Engineer: The target is a bacterial glutaredoxin domain-containing protein: MMKAIRWILGKIILAVDAITAPTPMARSVEAQQKLDEATAKLKLYQYHACPFCVKVRREIRRLNLNIELIDAKEPAAEKRLMENGGKRQVPCLYIINPDNSTTWLYESDAIIIFLQTLAKESV

The starting antibody Fv, with heavy (HC) and light (LC) chains each numbered sequentially, is: VH: QITLKESGPTLVKPTQTLTLTCTVSGFSLTTNAIHWIRQPPGKALEWLGVIFYVGLTVYNAAFMSRLTITKDNSKNQVVLTMNNMDPVDTATYYCARFQQSEYLEAYWGQGTLVTVSS VL: DIQMTQSPSSLSASVGDRVTITCKASQDIYALLAWYQQKPGKAPKLLIYDAIFLQTGVPDRFSGSGYGTDFTFTISSLQPEDIATYFCQQHEGAPKTFGQGTKLEIK

The two are predicted to dock like this:
Amino acid sequence: MMKAIRWILGKIILAVDAITAPTPMARSVEAQQKLDEATAKLKLYQYHACPFCVKVRREIRRLNLNIELIDAKEPAAEKRLMENGGKRQVPCLYIINPDNSTTWLYESDAIIIFLQTLAKESV
Amino acid sequence: QITLKESGPTLVKPTQTLTLTCTVSGFSLTTNAIHWIRQPPGKALEWLGVIFYVGLTVYNAAFMSRLTITKDNSKNQVVLTMNNMDPVDTATYYCARFQQSEYLEAYWGQGTLVTVSS
Amino acid sequence: DIQMTQSPSSLSASVGDRVTITCKASQDIYALLAWYQQKPGKAPKLLIYDAIFLQTGVPDRFSGSGYGTDFTFTISSLQPEDIATYFCQQHEGAPKTFGQGTKLEIK
């Protein structure tokens, strides 16, 4: 019963997201190329129908960012998230920093602020 | 067991600076964000701000000019500093942990009443 | 900022009555809504998460429904211990705004 209720909620979330998808920002080709180079260092661990994951993906779309999405339900991805990030929680943004260190950024609000800052600085 | 406890002065004079400390137990500030919320007597809750585990802070714009949130991970403490207190700032102040994942978990401190009067 | 408009602001009901409280968000918050119970002098207690799911240890007379902007909280059969203020909180965006609260009293 709980699985069926979660599945129905997930379908509603995805349907509304599709209908109300935000319009991506427009940029010059040069600005978008610089941003794409920065976002190539990012991977979003997420579940497709998770409400907080949809929230982050909507902002990615609005900011017109190209970020690899990782299905954290895949066994290998789940293991990396738990062992390297320290929590089996989504959304989580995997960041390769300029010094080649890595950051596992949890919390949808923190992820959104990071992405907004990244998009702003690349203008 | 996850706990949060607010501590600090219960009486502050107008124009003075309020400093409150949230002491946490059962989880780490290196992996969790802490929110500050207040509730004036008989009124609605007001969200003040958050400090994320990476040190990023976000403040409610209404309080931004006089609000600072800091932390000390080794002491398990988050500190709220609010300048230029006024009698309208009289409220119960809470710290809270909201864990945002596939589902919400919420942990609140017991709250501390701060009265601002001359 | 996302505004949460809660109604009614106060409510009187008898033991055994069905009680209904609503929250309306100024923009789409999907299912990112929580319902809390707050008794005098106490911190808020989470009752409902993700708009519809009951927190562990919460009696099943409490329920939530809604999606998007319109949300409903229900107590199916009011008990004396349910005297409290009830409010919603959205988790879509910062600031994490709250409804104004509904003070529930027994007739």
């Amino acid at each position: 019963m709980m699985k069926a209720i979660r599945w129905i909620l997930g379908k509603i979330i995805l349907a509304v997201d599709a209908i109300t998808a935000p319009t991506p920002m427009a940029r010059s080709v040069e600005a978008q190329q610089k941003l794409d180079e920065a976002t190539a260092k990012l991977k979003l661990y997420q579940y497709h129908a998770c409400p907080f994951c949809v929230k982050v993906r909507r902002e990615i779309r609005r900011l017109n960012l190209n970020i690899e999405l990782i299905d954290a339900k895949e066994p290998a991805a789940e293991k990396r998230l738990m062992e390297n990030g320290g929590k089996r929680q989504v959304p989580c943004l995997y960041i390769i920093n300029p010094d080649n260190s890595t950051t596992w950024l949890y919390e949808s609000d923190a992820i959104i602020i990071f992405l907004q800052t990244l998009a702003k600085e690349s203008v | 067991q996850i706990t949060l406890k607010e501590s600090g002065p219960t009486l502050v004079k107008p124009t003075q600076t309020l400093t409150l400390t949230c002491t946490v137990s059962g989880f780490s500030l290196t992996t969790n964000a802490i929110h500050w919320i207040r509730q004036p007597p008989g009124k609605a809750l007001e969200w003040l701000g958050v400090i994320f585990y990476v040190g990023l802070t976000v403040y409610n714009a209404a309080f931004m000019s006089r609000l600072t949130i800091t932390k000390d991970n080794s002491k398990n403490q988050v500190v709220l500093t609010m300048n230029n207190m006024d009698p309208v700032d009289t409220a119960t102040y809470y710290c809270a942990r909201f864990q945002q994942s596939e589902y919400l978990e919420a942990y609140w401190g017991q709250g501390t009443l701060v009265t601002v009067s001359s | 900022d996302i505004q949460m408009t809660q109604s009614p602001s106060s409510l009187s009901a008898s033991v055994g009555d069905r009680v209904t409280i609503t929250c309306k968000a100024s923009q789409d918050i999907y299912a990112l809504l929580a319902w809390y119970q707050q008794k005098p002098g106490k911190a808020p207690k989470l009752l409902i998460y993700d708009a519809i799911f009951l927190q562990t240890g919460v009696p099943d007379r409490f329920s939530g429904s809604g999606y998007g902007t319109d949300f409903t909280f229900t107590i199916s059969s009011l008990q004396p211990e349910d005297i409290a203020t009830y409010f919603c909180q959205q988790h879509e965006g910062a600031p994490k705004t709250f409804g104004q609260g509904t003070k529930l009293e027994i007739k």

Analyst: Every structure and effect on binding here is a computational prediction, not a measurement.

Engineer: The first trial is LC I52F, in CDR-L2, where Ile52 only grazes target Ile5. Can this variant out-bind the starting design?

Analyst: No, it is predicted to tie. Phe52 rests against target Leu9 instead, probably trading one hydrophobic contact for another. The start remains the running best.

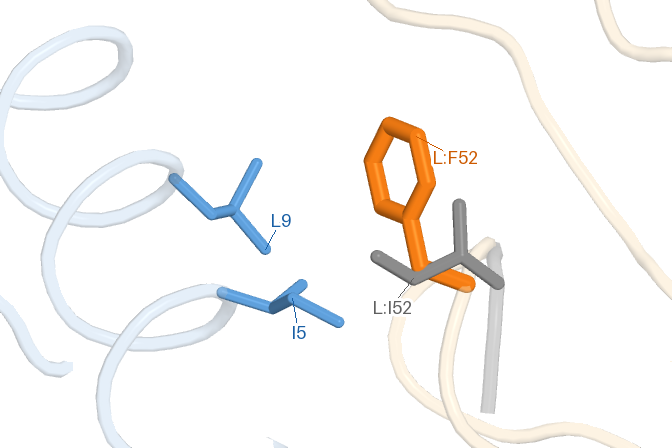
LC I52F is shown with target Ile5 and Leu9, the old side chain in gray, the new one in orange and target residues in blue. The close-ups each come from a single predicted structure, whose polar contacts are dashed; only those that persist from model to model count as bonds in the text.

Engineer: HC Tyr53, in CDR-H2, hydrogen-bonds to the backbone of target Trp104 and Tyr106 and lies against Leu105 and Tyr106. Does Y53N hurt binding?

Analyst: No, it helps predicted binding greatly and is carried forward. Asn53 keeps those hydrogen bonds and the Tyr106 contact, while HC Thr31 gains contact with target Gly86. A small amide may satisfy this strand's backbone without having to fit a ring beside it.

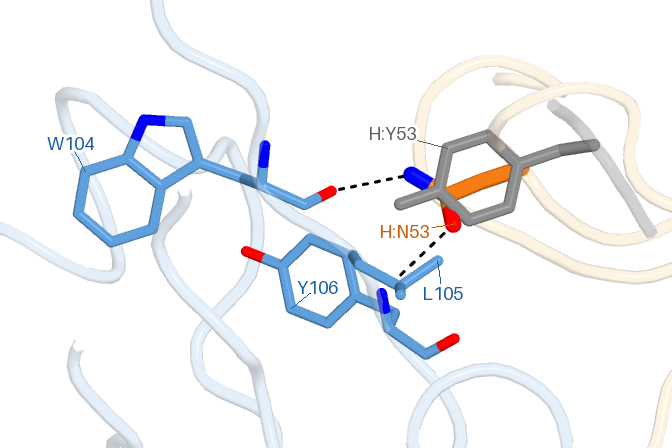
HC Y53N is shown with target Trp104, Leu105 and Tyr106.

Engineer: LC Phe53, in CDR-L2, covers Met2, Ile5, Arg6 and Leu9 on a target helix. Is F53R an improvement?

Analyst: No, it is a predicted regression, so Phe53 stays. Arg53 touches only target Arg6 and Leu9, and the hydrogen bonds from LC Tyr49 and HC Glu102 to Arg6 disappear. A positive charge probably suits neither the neighboring arginine nor the hydrophobic patch.

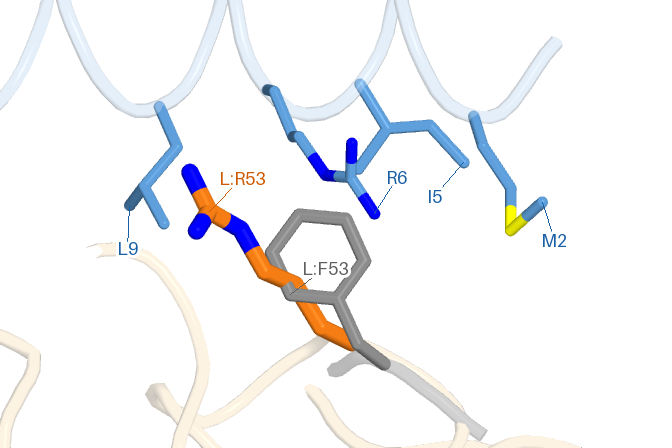
LC F53R is shown with target Met2, Ile5, Arg6 and Leu9.

Engineer: HC Ala33, in CDR-H1, sits against target Glu107. How would A33N change engagement?

Analyst: It weakens modelled engagement sharply and is dropped. Asn33 still touches Glu107, but HC Phe52 no longer does, and HC Asn53 loses its hold on target Tyr106, hydrogen bond included. The larger side chain seems to crowd its neighbors.

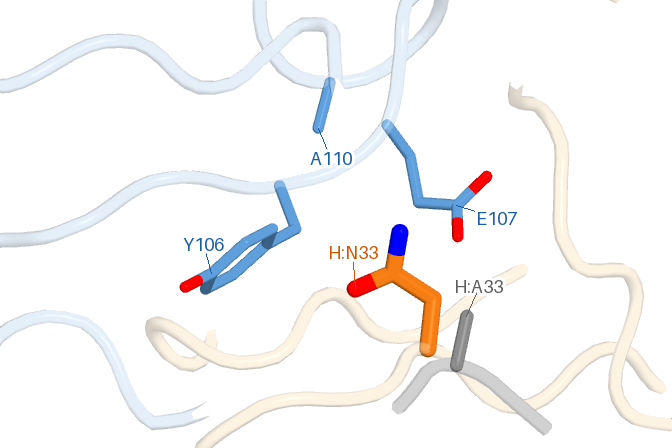
HC A33N is shown with target Tyr106, Glu107 and Ala110.

Engineer: In the running best, HC Gln100 of CDR-H3 leans on target Phe52. Does Q100E strengthen the binder's hold?

Analyst: Yes, predicted binding strengthens, making this the running best. Glu100 keeps that contact, reaches target Glu107 and Ser108, and hydrogen-bonds to both the backbone and side chain of Ser108. That serine begins a helix, where exposed backbone amides typically welcome a carboxylate. This may outweigh repulsion from Glu107.

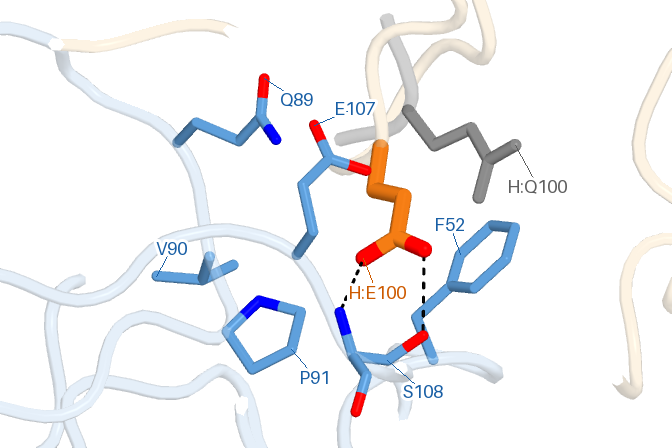
HC Q100E is shown with target Phe52, Gln89, Glu107 and Ser108.

Engineer: HC Ser101 forms a backbone-to-backbone hydrogen bond with target Val90. Does the S101G variant bind more tightly or more loosely than the running best?

Analyst: Neither; it is expected to bind about as well. Gly101 makes the same bond, which suggests the serine side chain adds little. Ser101 stays.

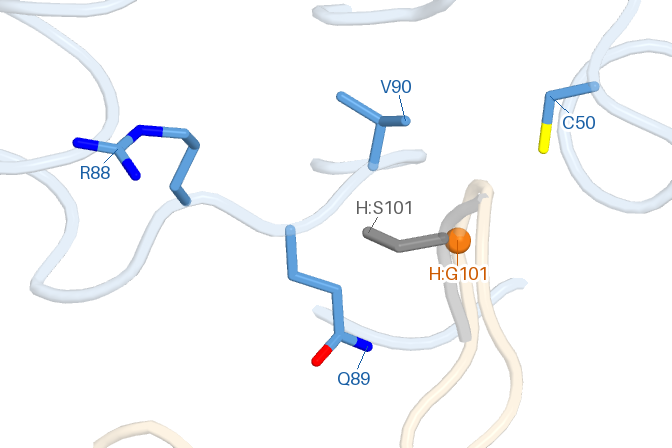
HC S101G is shown with target Cys50, Arg88, Gln89 and Val90.

Engineer: LC His91, in CDR-L3, touches target Phe52, and its backbone hydrogen-bonds to target Lys55. Can H91L out-bind the running best?

Analyst: No, the prediction is a tie. Leu91 preserves both interactions, so the imidazole ring appears dispensable. The replacement is not kept.

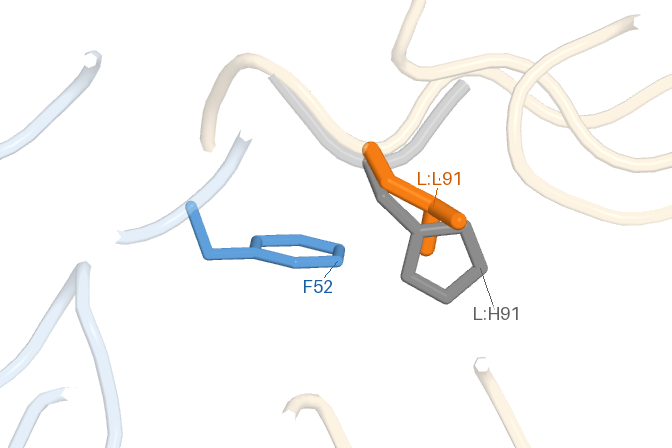
LC H91L is shown with target Phe52.

Engineer: HC Asn53 bonds to the backbone of target Trp104 and Tyr106 and rests against Tyr106. Does N53W hurt binding?

Analyst: Yes, it hurts predicted binding badly, and Asn53 stays. Trp53 lies across target Thr103, Trp104 and Leu105 without those hydrogen bonds. HC Thr31 and Asn32 also lose packing against target Tyr106 and Lys87, respectively. Taken with tyrosine, this suggests the site favors backbone bonding with little bulk.

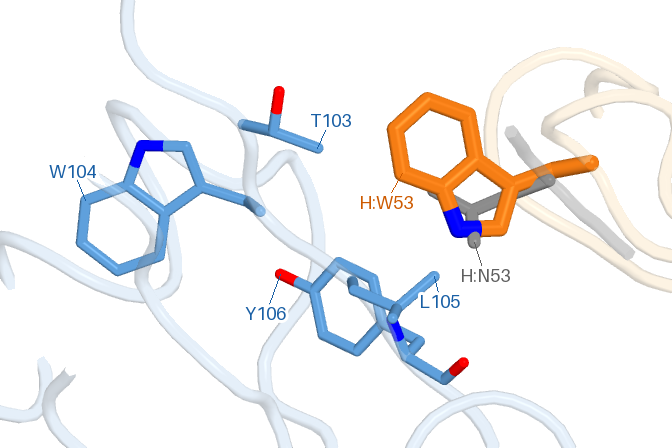
HC N53W is shown with target Thr103, Trp104, Leu105 and Tyr106.

Engineer: Next is LC F53L/A94L. Phe53 now contacts target Ile5, Arg6 and Leu9, while Ala94, in CDR-L3, hardly reaches target Asp109. Is this variant an improvement?

Analyst: Yes, a predicted improvement, and both replacements are carried forward. Leu53 holds the same helix residues and adds target Met2, while Leu94 settles against Asp109. Either could improve the fit, but neither is tried alone, so the credit cannot be assigned.

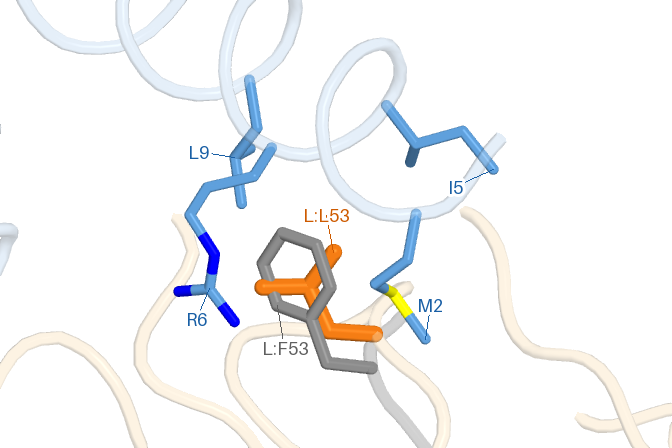
LC F53L is shown with target Met2, Ile5, Arg6 and Leu9.

Engineer: LC His91 still meets target Phe52 and bonds through its backbone to Lys55. How would H91Q change engagement?

Analyst: It leaves computed engagement essentially unchanged, so His91 stays. Gln91 keeps both interactions, as leucine does. Polarity seems to matter little among these similarly sized side chains.

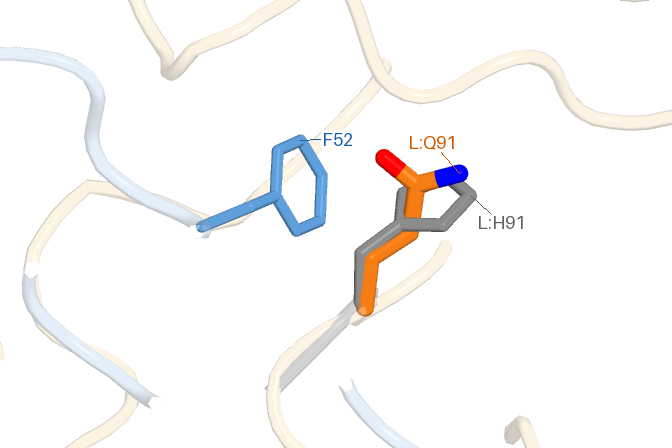
LC H91Q is shown with target Phe52.

Engineer: HC Glu100 touches target Phe52, Glu107 and Ser108, with hydrogen bonds to Ser108 and Gln89. HC Glu102 touches target Tyr47, forms a salt bridge with Lys73 and bonds through its backbone to Arg6. Does E100R/E102D strengthen the hold?

Analyst: No, predicted binding gets far weaker, and both glutamates stay. Arg100 contacts target Cys50 and Phe52, but loses the hydrogen bonds and brings positive charge near Arg6. Asp102 keeps only its backbone bond, perhaps being too short to reach Lys73. Either replacement, or both, could be responsible.

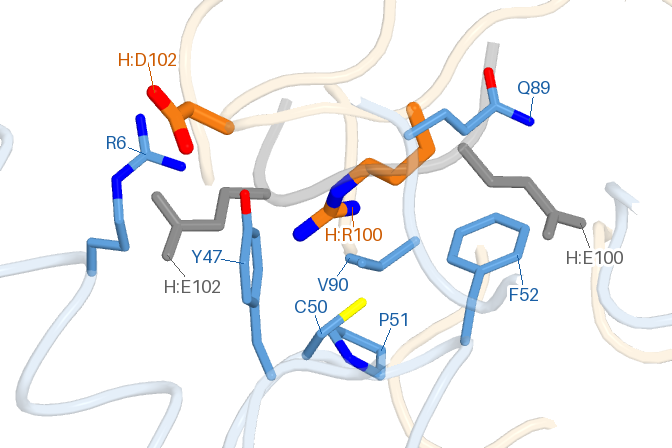
HC E100R/E102D is shown with target Arg6, Tyr47, Cys50, Phe52 and Gln89.

Engineer: HC Gln99, in CDR-H3, lies against target Gln89, and LC Tyr30, in CDR-L1, touches and hydrogen-bonds to target Arg58. Does HC Q99T/LC Y30K bind more tightly or more loosely?

Analyst: Neither; modelled binding is about the same, and the running best stands. Thr99 only brushes Gln89, while Lys30 stays against Arg58 with a like charge and no hydrogen bond. The contacts don't explain why this costs so little.

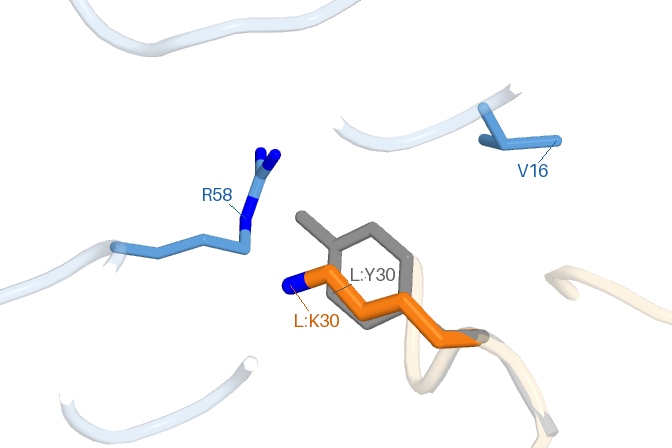
LC Y30K is shown with target Val16 and Arg58.

Engineer: HC Ser101 now makes only faint contact with target Tyr47 and Val90. Can S101A out-bind the running best?

Analyst: No, it ties in the prediction, so Ser101 stays. Ala101 forms a backbone-to-backbone hydrogen bond with Val90. As with glycine, the main chain seems to do the work.

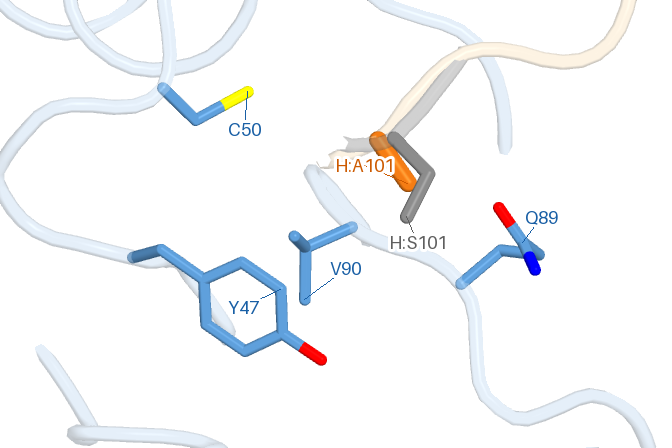
HC S101A is shown with target Tyr47, Cys50, Gln89 and Val90.

Engineer: HC Arg97, in CDR-H3, places its positive charge near target Lys87. Does R97I hurt binding?

Analyst: No, predicted binding is essentially unchanged, and Arg97 stays. Ile97 has no consistent contact with the target, and HC Gln99 loses its packing against target Gln89. The repulsion may be mild, or its removal offset by that loss.

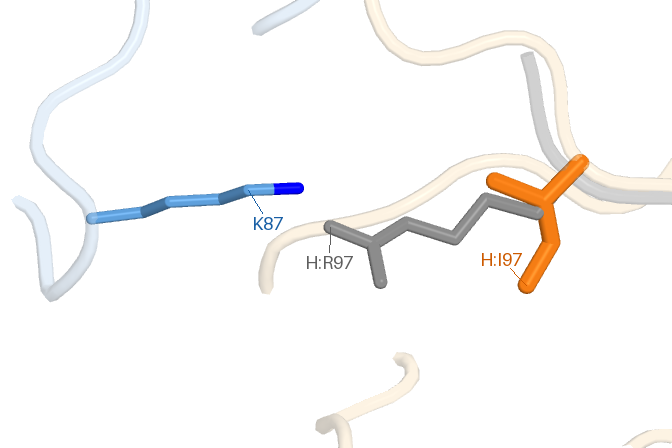
HC R97I is shown with target Lys87.

Engineer: Which design is best overall?

Analyst: The one with HC Y53N/Q100E and LC F53L/A94L, predicted to bind far better than the start through a confidently modelled interface. Its sequence is: VH: QITLKESGPTLVKPTQTLTLTCTVSGFSLTTNAIHWIRQPPGKALEWLGVIFNVGLTVYNAAFMSRLTITKDNSKNQVVLTMNNMDPVDTATYYCARFQESEYLEAYWGQGTLVTVSS VL: DIQMTQSPSSLSASVGDRVTITCKASQDIYALLAWYQQKPGKAPKLLIYDAILLQTGVPDRFSGSGYGTDFTFTISSLQPEDIATYFCQQHEGLPKTFGQGTKLEIK

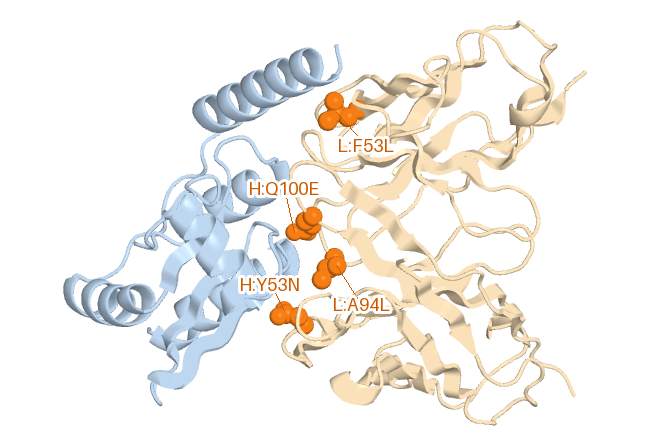
The final complex is shown with the target in pale blue, the binder in pale orange and side chains that differ from the start as orange spheres.

Engineer: What does this target want from a binder?

Analyst: The predictions favor a compact hydrogen-bonding residue, HC Asn53, against the target's Trp104 to Tyr106 strand, with small HC Ala33 nearby. They favor a carboxylate, HC Glu100, at target Ser108, and the best design retains HC Glu102 beside target Lys73. The target's first helix suits a hydrophobic residue at LC 53, with leucines at LC 53 and 94 favored as a pair.

HC 97, HC 101, LC 52 and LC 91 tolerate the replacements tried without gaining, as do HC 99 and LC 30 together. The predictions argue against aromatic bulk at HC 53, enlarging HC 33 to asparagine, arginine at LC 53 beside target Arg6, and the HC E100R/E102D combination.